The target is a DUF2007 domain-containing protein from Flavobacteriaceae, possibly just one domain of it: MMQEHVKIFTGMPIIASRLKTILEQAEIPTILKDEAESGRLAGFGSHSLSAQLFILNTDLEKAKPIIETYKKEIEE

The starting design is a minibinder of 74 residues: SPEQEAVLAAIKETAQKIFEKYKNDMKGMREALSRLWKALERYIEGVDSSEFILRILRLLKKAYRRIKEMEAQQ

Backbone model:
């Protein structure tokens, strides 16, 4: 199976950034995309409210319980 | 800790002031909240307590939910 990046979270940049830290502490590399860069020409006021976090598909099984626990803790 | 409670109160007060100042300027409100969130991202990097970080994040998510509700009314 080919390795590819999959999006595992979309939402507030600070929440995504914390999830990135947690996953990387578990030795799961991540890519964080801040919508600010892609939206700079279209509108400056909207770009800082959304970020996307990606991991390799081969890390999904290890990442799933971490992501689920984090999301549950945030919802409380 | 009293220090953690003071930080949480300051965040809540800052968000409240942003809502009041920008209540008729949704783009300004989003920009001001974004700057607050960026500052807190850097602050959290120095925080050792996972529970304290979660309290900060829940507070910010509540503020974010409020802005999304205000946008839906427009």
């Amino acid at each position: 199976m080919m390795q590819e990046h999959v999006k595992i979270f979309t939402g507030m940049p600070i929440i995504a950034s914390r999830l990135k830290t947690i996953l990387e502490q578990a030795e799961i590399p991540t890519i964080l995309k801040d919508e600010a860069e892609s939206g700079r020409l279209a509108g400056f006021g909207s770009h800082s409210l959304s970020a996307q976090l990606f991991i390799l598909n081969t890390d999904l099984e290890k990442a799933k319980p971490i992501i689920e626990t984090y999301k549950k803790e945030i919802e409380e | 800790s009293p220090e953690q409670e003071a930080v949480l109160a300051a965040i809540k007060e800052t968000a409240q002031k942003i809502f009041e100042k920008y209540k008729n300027d949704m783009k300004g409100m989003r920009e001001a909240l974004s700057r607050l969130w960026k500052a807190l991202e850097r602050y959290i990097e120095g925080v050792d307590s996972s529970e304290f970080i979660l309290r900060i994040l829940r507070l910010l998510k509540k503020a974010y939910r409020r802005i999304k509700e205000m946008e839906a009314q427009q």

The site on the target is mostly helical. It offers the hydrophobic side chains of M12, I14, I15, L49, Y70 and I74, along with polar S17 and S48, positively charged R18, and acidic E73, E75 and E76. The binder meets it with two helices. On helix 2, binder W37 lies against target M12 and L49, while binder E41 and I44 touch target I14. On helix 3, binder L54, L57, R58 and K61 gather around target I74, and binder Y64 reaches target M12 and L49.

All structures and effects here come from a computer model of the interface, not from measurement. Each trial alters the best design so far, called the template, and is compared with it.

Trial 1 makes the change W37F on helix 2, and the modelled interaction gets much stronger. The phenylalanine rests against target M12 and L49, just as the tryptophan does, while binder E41 loses its contact with target S17. Since position 37 keeps the same partners, the contacts alone do not explain the gain. The smaller, wholly nonpolar ring may simply fit this hydrophobic patch more comfortably. W37F enters the template.

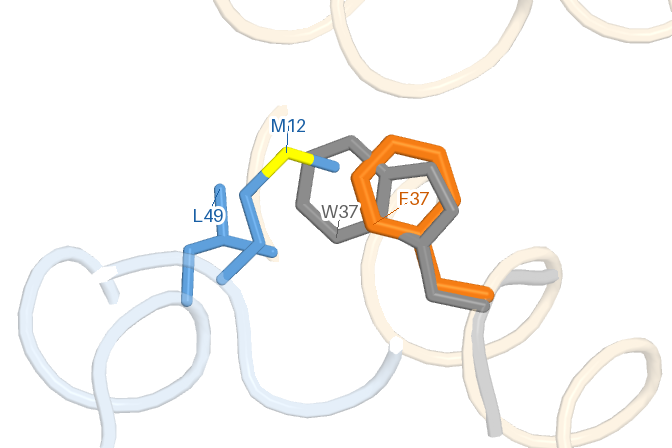
W37F is shown beside target M12 and L49, with the old side chain in gray, the new one in orange and the target's residues in blue. Here and below, any dashes link polar atoms that lie close in one sampled model; some don't hold up in repeat predictions, and the text doesn't count them.

Trial 2, R58Y on helix 3, is predicted to diminish binding greatly. In the template, the arginine donates a hydrogen bond to the backbone of target E73 and lies along target I74 and E76. With tyrosine, the model cannot place the binder reliably. A flexible, positive side chain suits this acidic end of the target, and a neutral ring is probably a poor substitute. The template keeps R58.

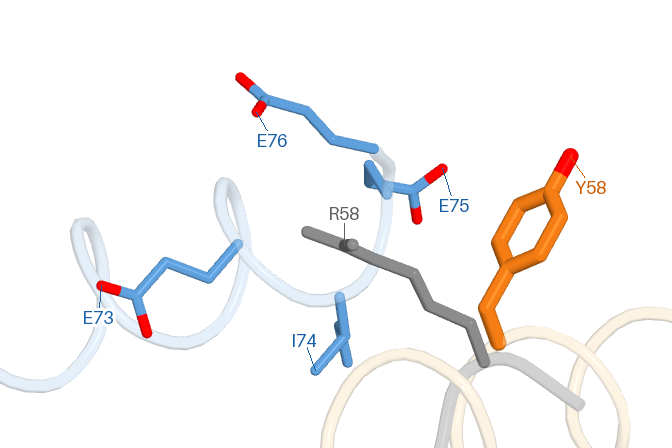
R58Y is shown with target E73, I74, E75 and E76.

In trial 3, L57D on helix 3 is computed to be strongly unfavorable. The leucine nestles among target I14, R18, Y70 and I74, whereas the variant has no dependable bound structure. An aspartate might seem a natural partner for target R18, but the other neighbors are largely hydrophobic, and burying a charge among them is likely to be costly. L57 stays.

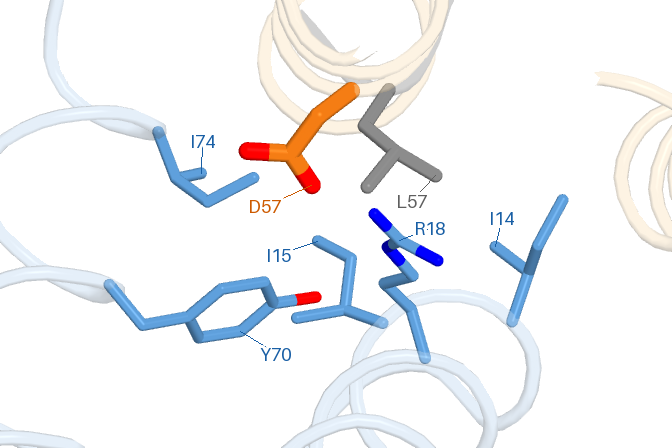
L57D is overlaid on the earlier design's pose, among target I14, I15, R18, Y70 and I74.

Trial 4 introduces I44Y on helix 2, and the design is far less likely to bind, by the model. The isoleucine makes a simple hydrophobic contact with target I14. The variant's position is too uncertain to give new contacts, though a long ring ending in a hydroxyl may not fit where a compact aliphatic group does. The change is dropped.

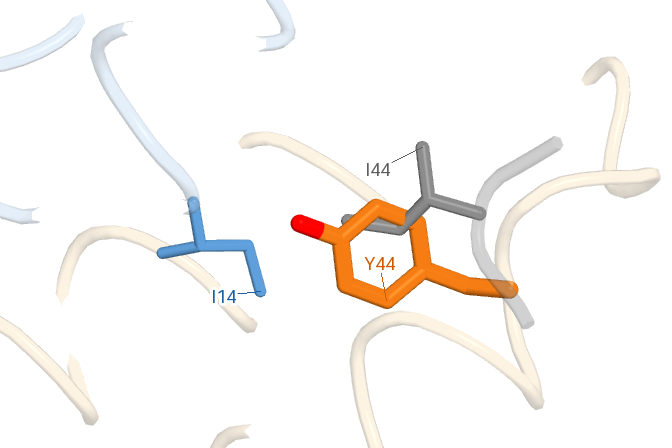
I44Y is shown next to target I14.

Trial 5 combines L40F on helix 2 with L57G on helix 3, and the modelled interaction gets much weaker. In the template, binder L40 only grazes target I14, while binder L57 fills the space between target I14, R18, Y70 and I74. No trustworthy complex emerges for the variant. Glycine removes that packing and tends to destabilize helices, which makes it a plausible cause, but its effect cannot be separated from that of L40F. Neither change is kept.

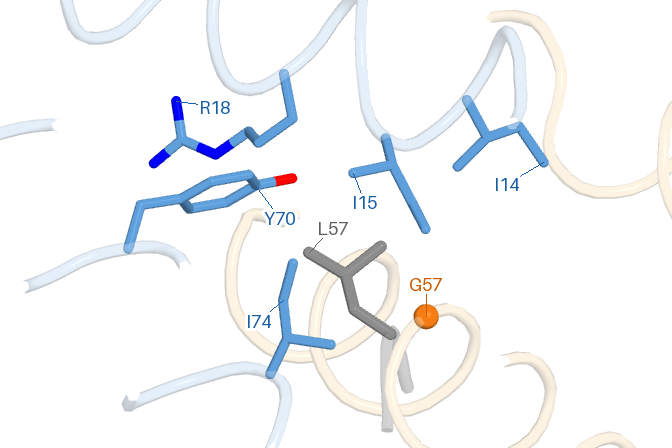
L57G is shown among target I14, I15, R18, Y70 and I74.

Trial 6 pairs I44Y with S50D on helix 3, a combination predicted to diminish binding sharply. Binder I44 leans on target I14, and binder S50 is only just within reach of target R18. An aspartate could in principle attract that arginine, but the model settles on no clear arrangement in which to check. I44Y is already unfavorable alone, so this shows only that S50D does not rescue it. The template is unchanged.

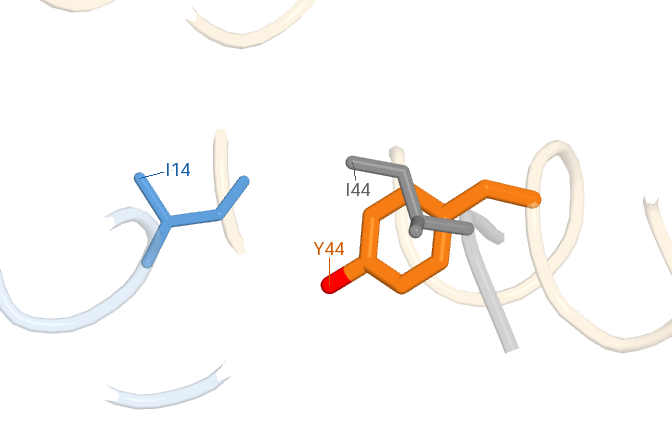
I44Y is superimposed on the earlier design's pose, beside target I14.

Trial 7 brings E41Q on helix 2 together with Y64F on helix 3, and the pair is predicted to boost binding. The glutamate touches target I14 and hydrogen-bonds to its backbone. The glutamine still touches I14, but it also contacts target S17 and makes its hydrogen bond there instead. At binder position 64, the ring stays against target M12 and L49 after losing its hydroxyl. A neutral amide, able both to donate and to accept, may suit the serine, and a less polar ring may suit the hydrophobic patch. The credit cannot be divided, and both changes join W37F in the template.

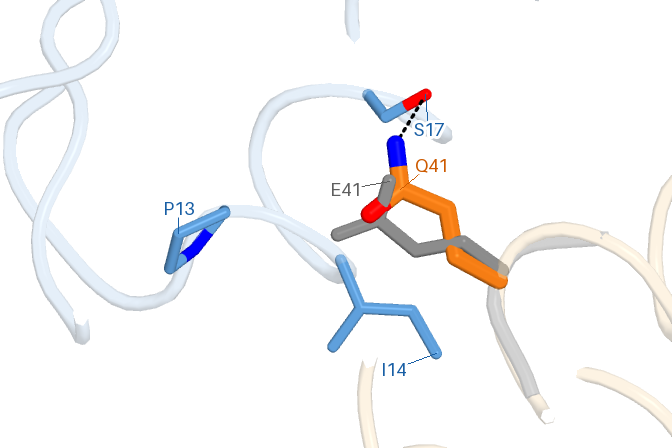
E41Q is shown with target P13, I14 and S17.

With R58N in trial 8, the design becomes much less likely to bind, by the model. In this template the arginine forms a salt bridge with target E76, besides touching target I74 and bonding to the backbone of target E73. The asparagine variant cannot be positioned with any certainty. Asparagine is polar but short and uncharged, which suggests that polarity alone is not enough here. R58 remains.

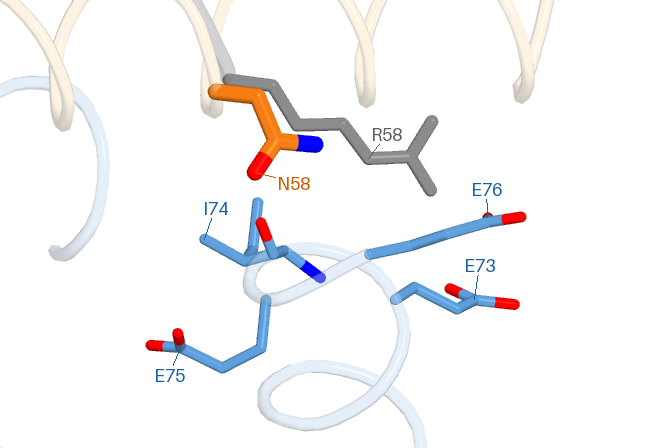
R58N is laid over the earlier design's pose, near target E73, I74, E75 and E76.

Trial 9 makes the changes K27L on helix 2 and I53H on helix 3, which together are computed to be highly unfavorable. Binder K27 merely brushes target G45 in a loop, while binder I53 rests on target R18. The model offers no reliable contacts for the new residues. Isoleucine can cover the aliphatic stem of an arginine, and the more polar histidine may do this less well, although K27L could also contribute. Both are set aside.

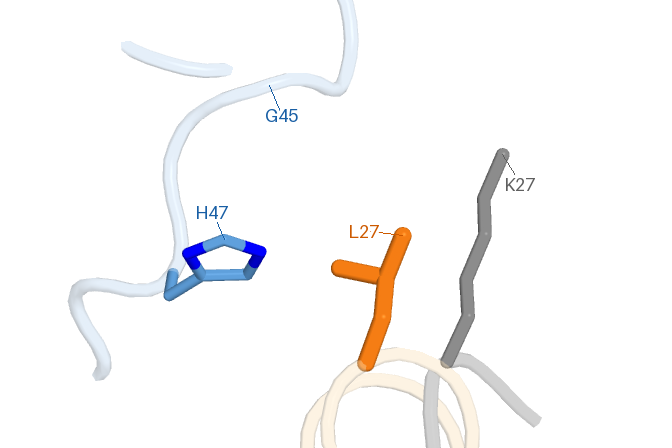
K27L is shown near target G45 and H47.

Trial 10 tests L57F, and the modelled interaction weakens greatly. The leucine's contacts with target I14, R18, Y70 and I74 give way to an ill-defined complex. Phenylalanine preserves the hydrophobic character, so size and shape seem to matter too. Taken with the aspartate and glycine variants, this points to a space that suits a medium-sized aliphatic side chain. The template retains L57.

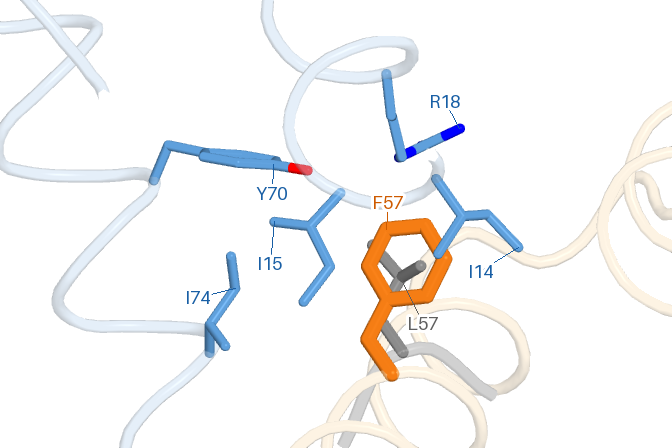
L57F is shown among target I14, I15, R18, Y70 and I74.

In trial 11, L60F on helix 3 is predicted to diminish binding by a wide margin. The leucine sits against target I14, and with phenylalanine the model finds no convincing way to seat the binder. One reading is that the larger ring crowds either the target or the binder's own helices. The change is not kept.

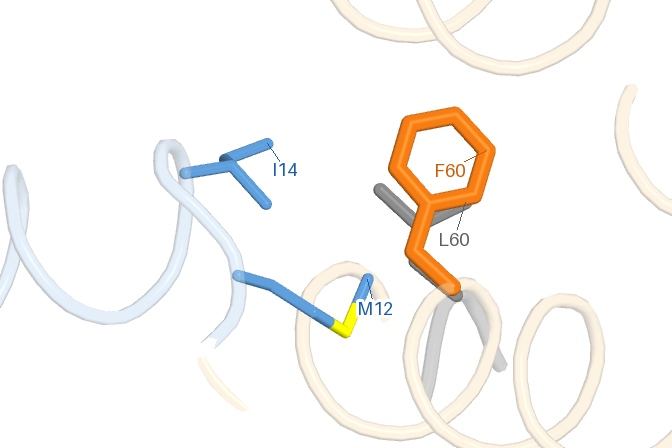
L60F is overlaid on the earlier design's pose, beside target M12 and I14.

Trial 12, R58F, is computed to be very unfavorable. A phenylalanine side chain can supply neither the arginine's hydrogen bond to the backbone of target E73 nor its salt bridge with target E76, and the variant's placement is unresolved. As with tyrosine, an aromatic surface appears not to compensate at this acidic edge. R58 stays in the template.

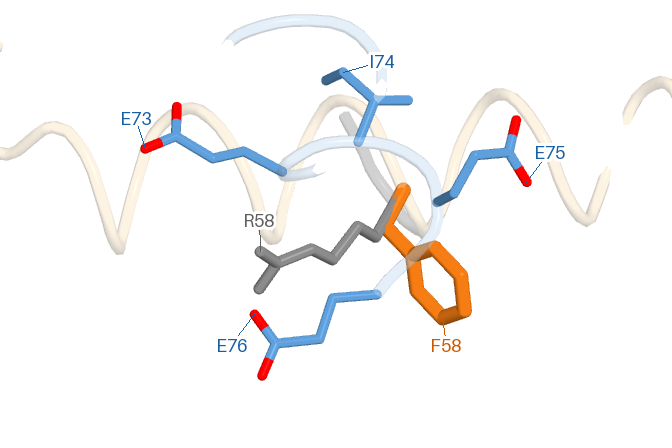
R58F is superimposed on the earlier design's pose, with target E73, I74, E75 and E76.

Trial 13 makes the change L60A, and the design is more likely to bind, by the model. Where the leucine presses on target I14, the alanine only skims target M12 and I14, so the gain comes with less direct contact. Read alongside L60F, this suggests that bulk here gets in the way, and that a small, helix-friendly residue lets its neighbors settle better on the target. L60A is carried forward.

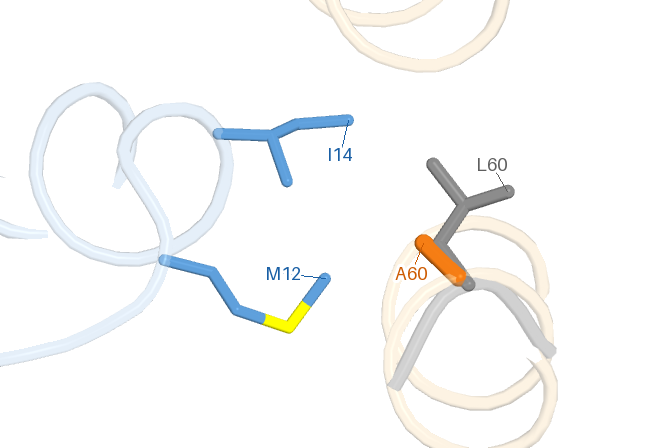
L60A is shown beside target M12 and I14.

Trial 14 combines S34W on helix 2 with K61M on helix 3, and the modelled interaction stays about the same. The serine hardly reaches target S48 and L49, whereas the tryptophan lies against target A36, R40 and L49. The methionine keeps the lysine's contacts with target M12, I15 and I74 but gives up its salt bridge to target E75. Elsewhere, binder L57 gains contact with target I15, and binder F37 loses touch with target L49. Gains and losses may cancel, or each change may matter little. The template takes neither.

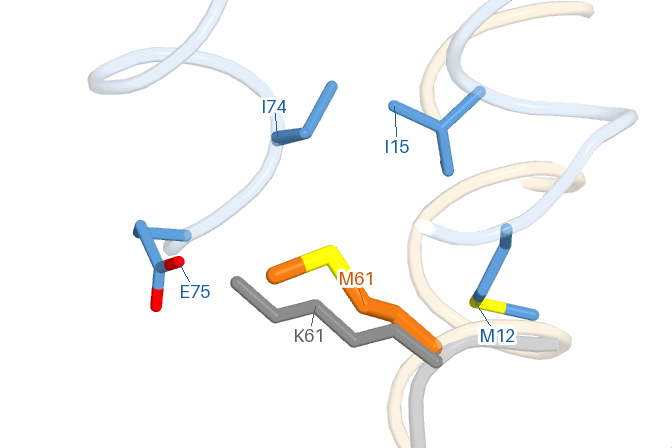
K61M is shown with target M12, I15, I74 and E75.

In trial 15, R58H and F64L together are predicted to diminish binding severely. The histidine keeps the arginine's contacts with target I74 and E76 and its hydrogen bond to the backbone of target E73. It also bonds to the backbone of target I74, as binder K61 now does. The leucine, like the phenylalanine, touches target M12 and L49. These contacts do not account for the loss. Less positive charge at position 58 or a smaller hydrophobic surface at position 64 could be responsible, and both changes are discarded.

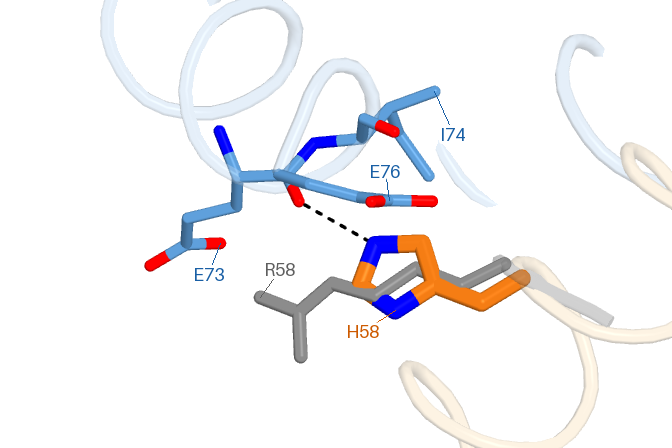
R58H is shown with target E73, I74 and E76.

Trial 16 joins R58Y with K61H, and the modelled interaction gets far weaker. The tyrosine touches target E76 but lacks the arginine's contact with target I74 and its bond to the backbone of target E73. The histidine lies against target I15, I74 and E75, without the lysine's salt bridge or its reach to target M12. Binder S50 gains a hydrogen bond to target R18, while binder Q41 loses its own to target S17. Removing positive charge beside the acidic stretch is a likely cost, but R58Y is unfavorable alone, so the share of K61H is unknown. The template stands.

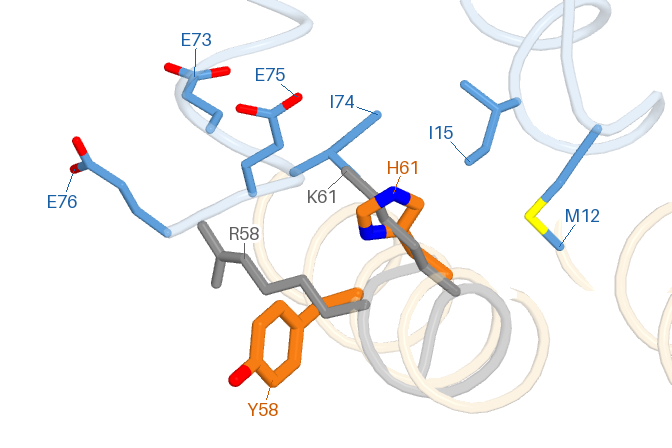
K61H and R58Y are shown with target M12, I15, E73, I74, E75 and E76.

Trial 17, Q41L, is computed to be strongly unfavorable. The leucine still touches target I14 and S17 but cannot make the glutamine's hydrogen bond to the serine. The effects extend to helix 3, where binder L57 loses contact with target I74 and binder K61 with target M12, although binder R65 gains a salt bridge to target E75. The hydrogen bond may therefore help to align the whole binder. Q41 is retained.

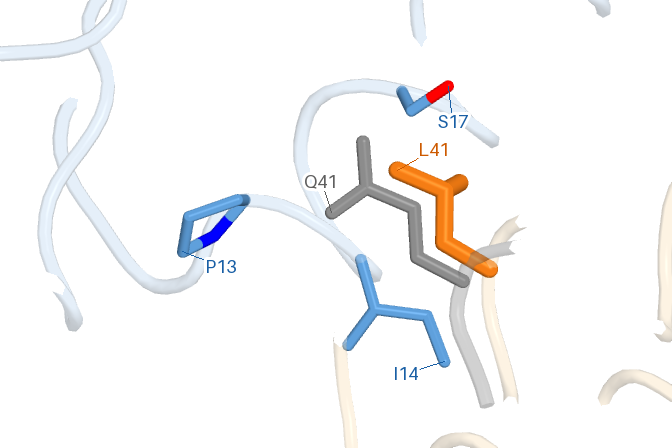
Q41L is shown with target P13, I14 and S17.

The best design overall is the template from trial 13. It carries W37F, E41Q, L60A and Y64F, has a confidently predicted interface, and is far more likely to bind than the starting design, by the model.

Its sequence is: SPEQEAVLAAIKETAQKIFEKYKNDMKGMREALSRLFKALQRYIEGVDSSEFILRILRLAKKAFRRIKEMEAQQ

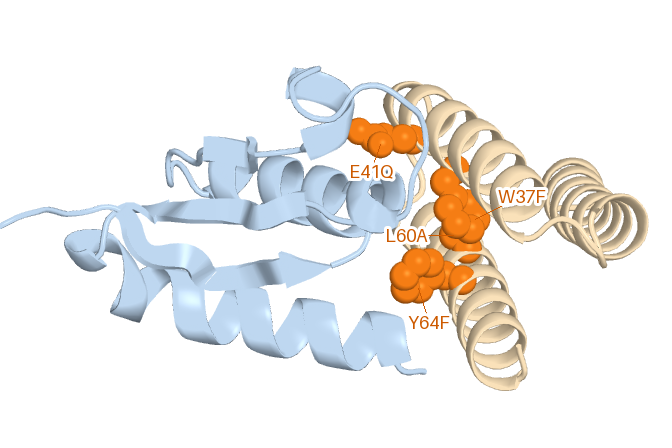
The whole final complex is shown with the target in pale blue, the binder in pale orange and the side chains changed by W37F, E41Q, L60A and Y64F as orange spheres.

Against this target, the predictions favor a closely fitted hydrophobic center with polar anchors around it. On the binder, that means leucine at position 57 among target I14, R18, Y70 and I74, isoleucine at 44 against target I14, and a small residue such as alanine at 60. Phenylalanines at binder positions 37 and 64 cover target M12 and L49, though only the first is tested alone. Binder R30, I53 and L54 add packing in the final model, and binder K38 pairs with target E37.

For the anchors, the predictions favor a hydrogen-bonding glutamine at binder position 41, facing target S17, and arginine at 58, facing the target's acidic end. Binder K61 spans target M12, I15 and I74 and pairs with target E75, although the need for its charge is less clear. They disfavor larger rings at binder positions 44, 57 and 60, a negative charge at 57, a purely hydrophobic side chain at 41, and every replacement tried for R58.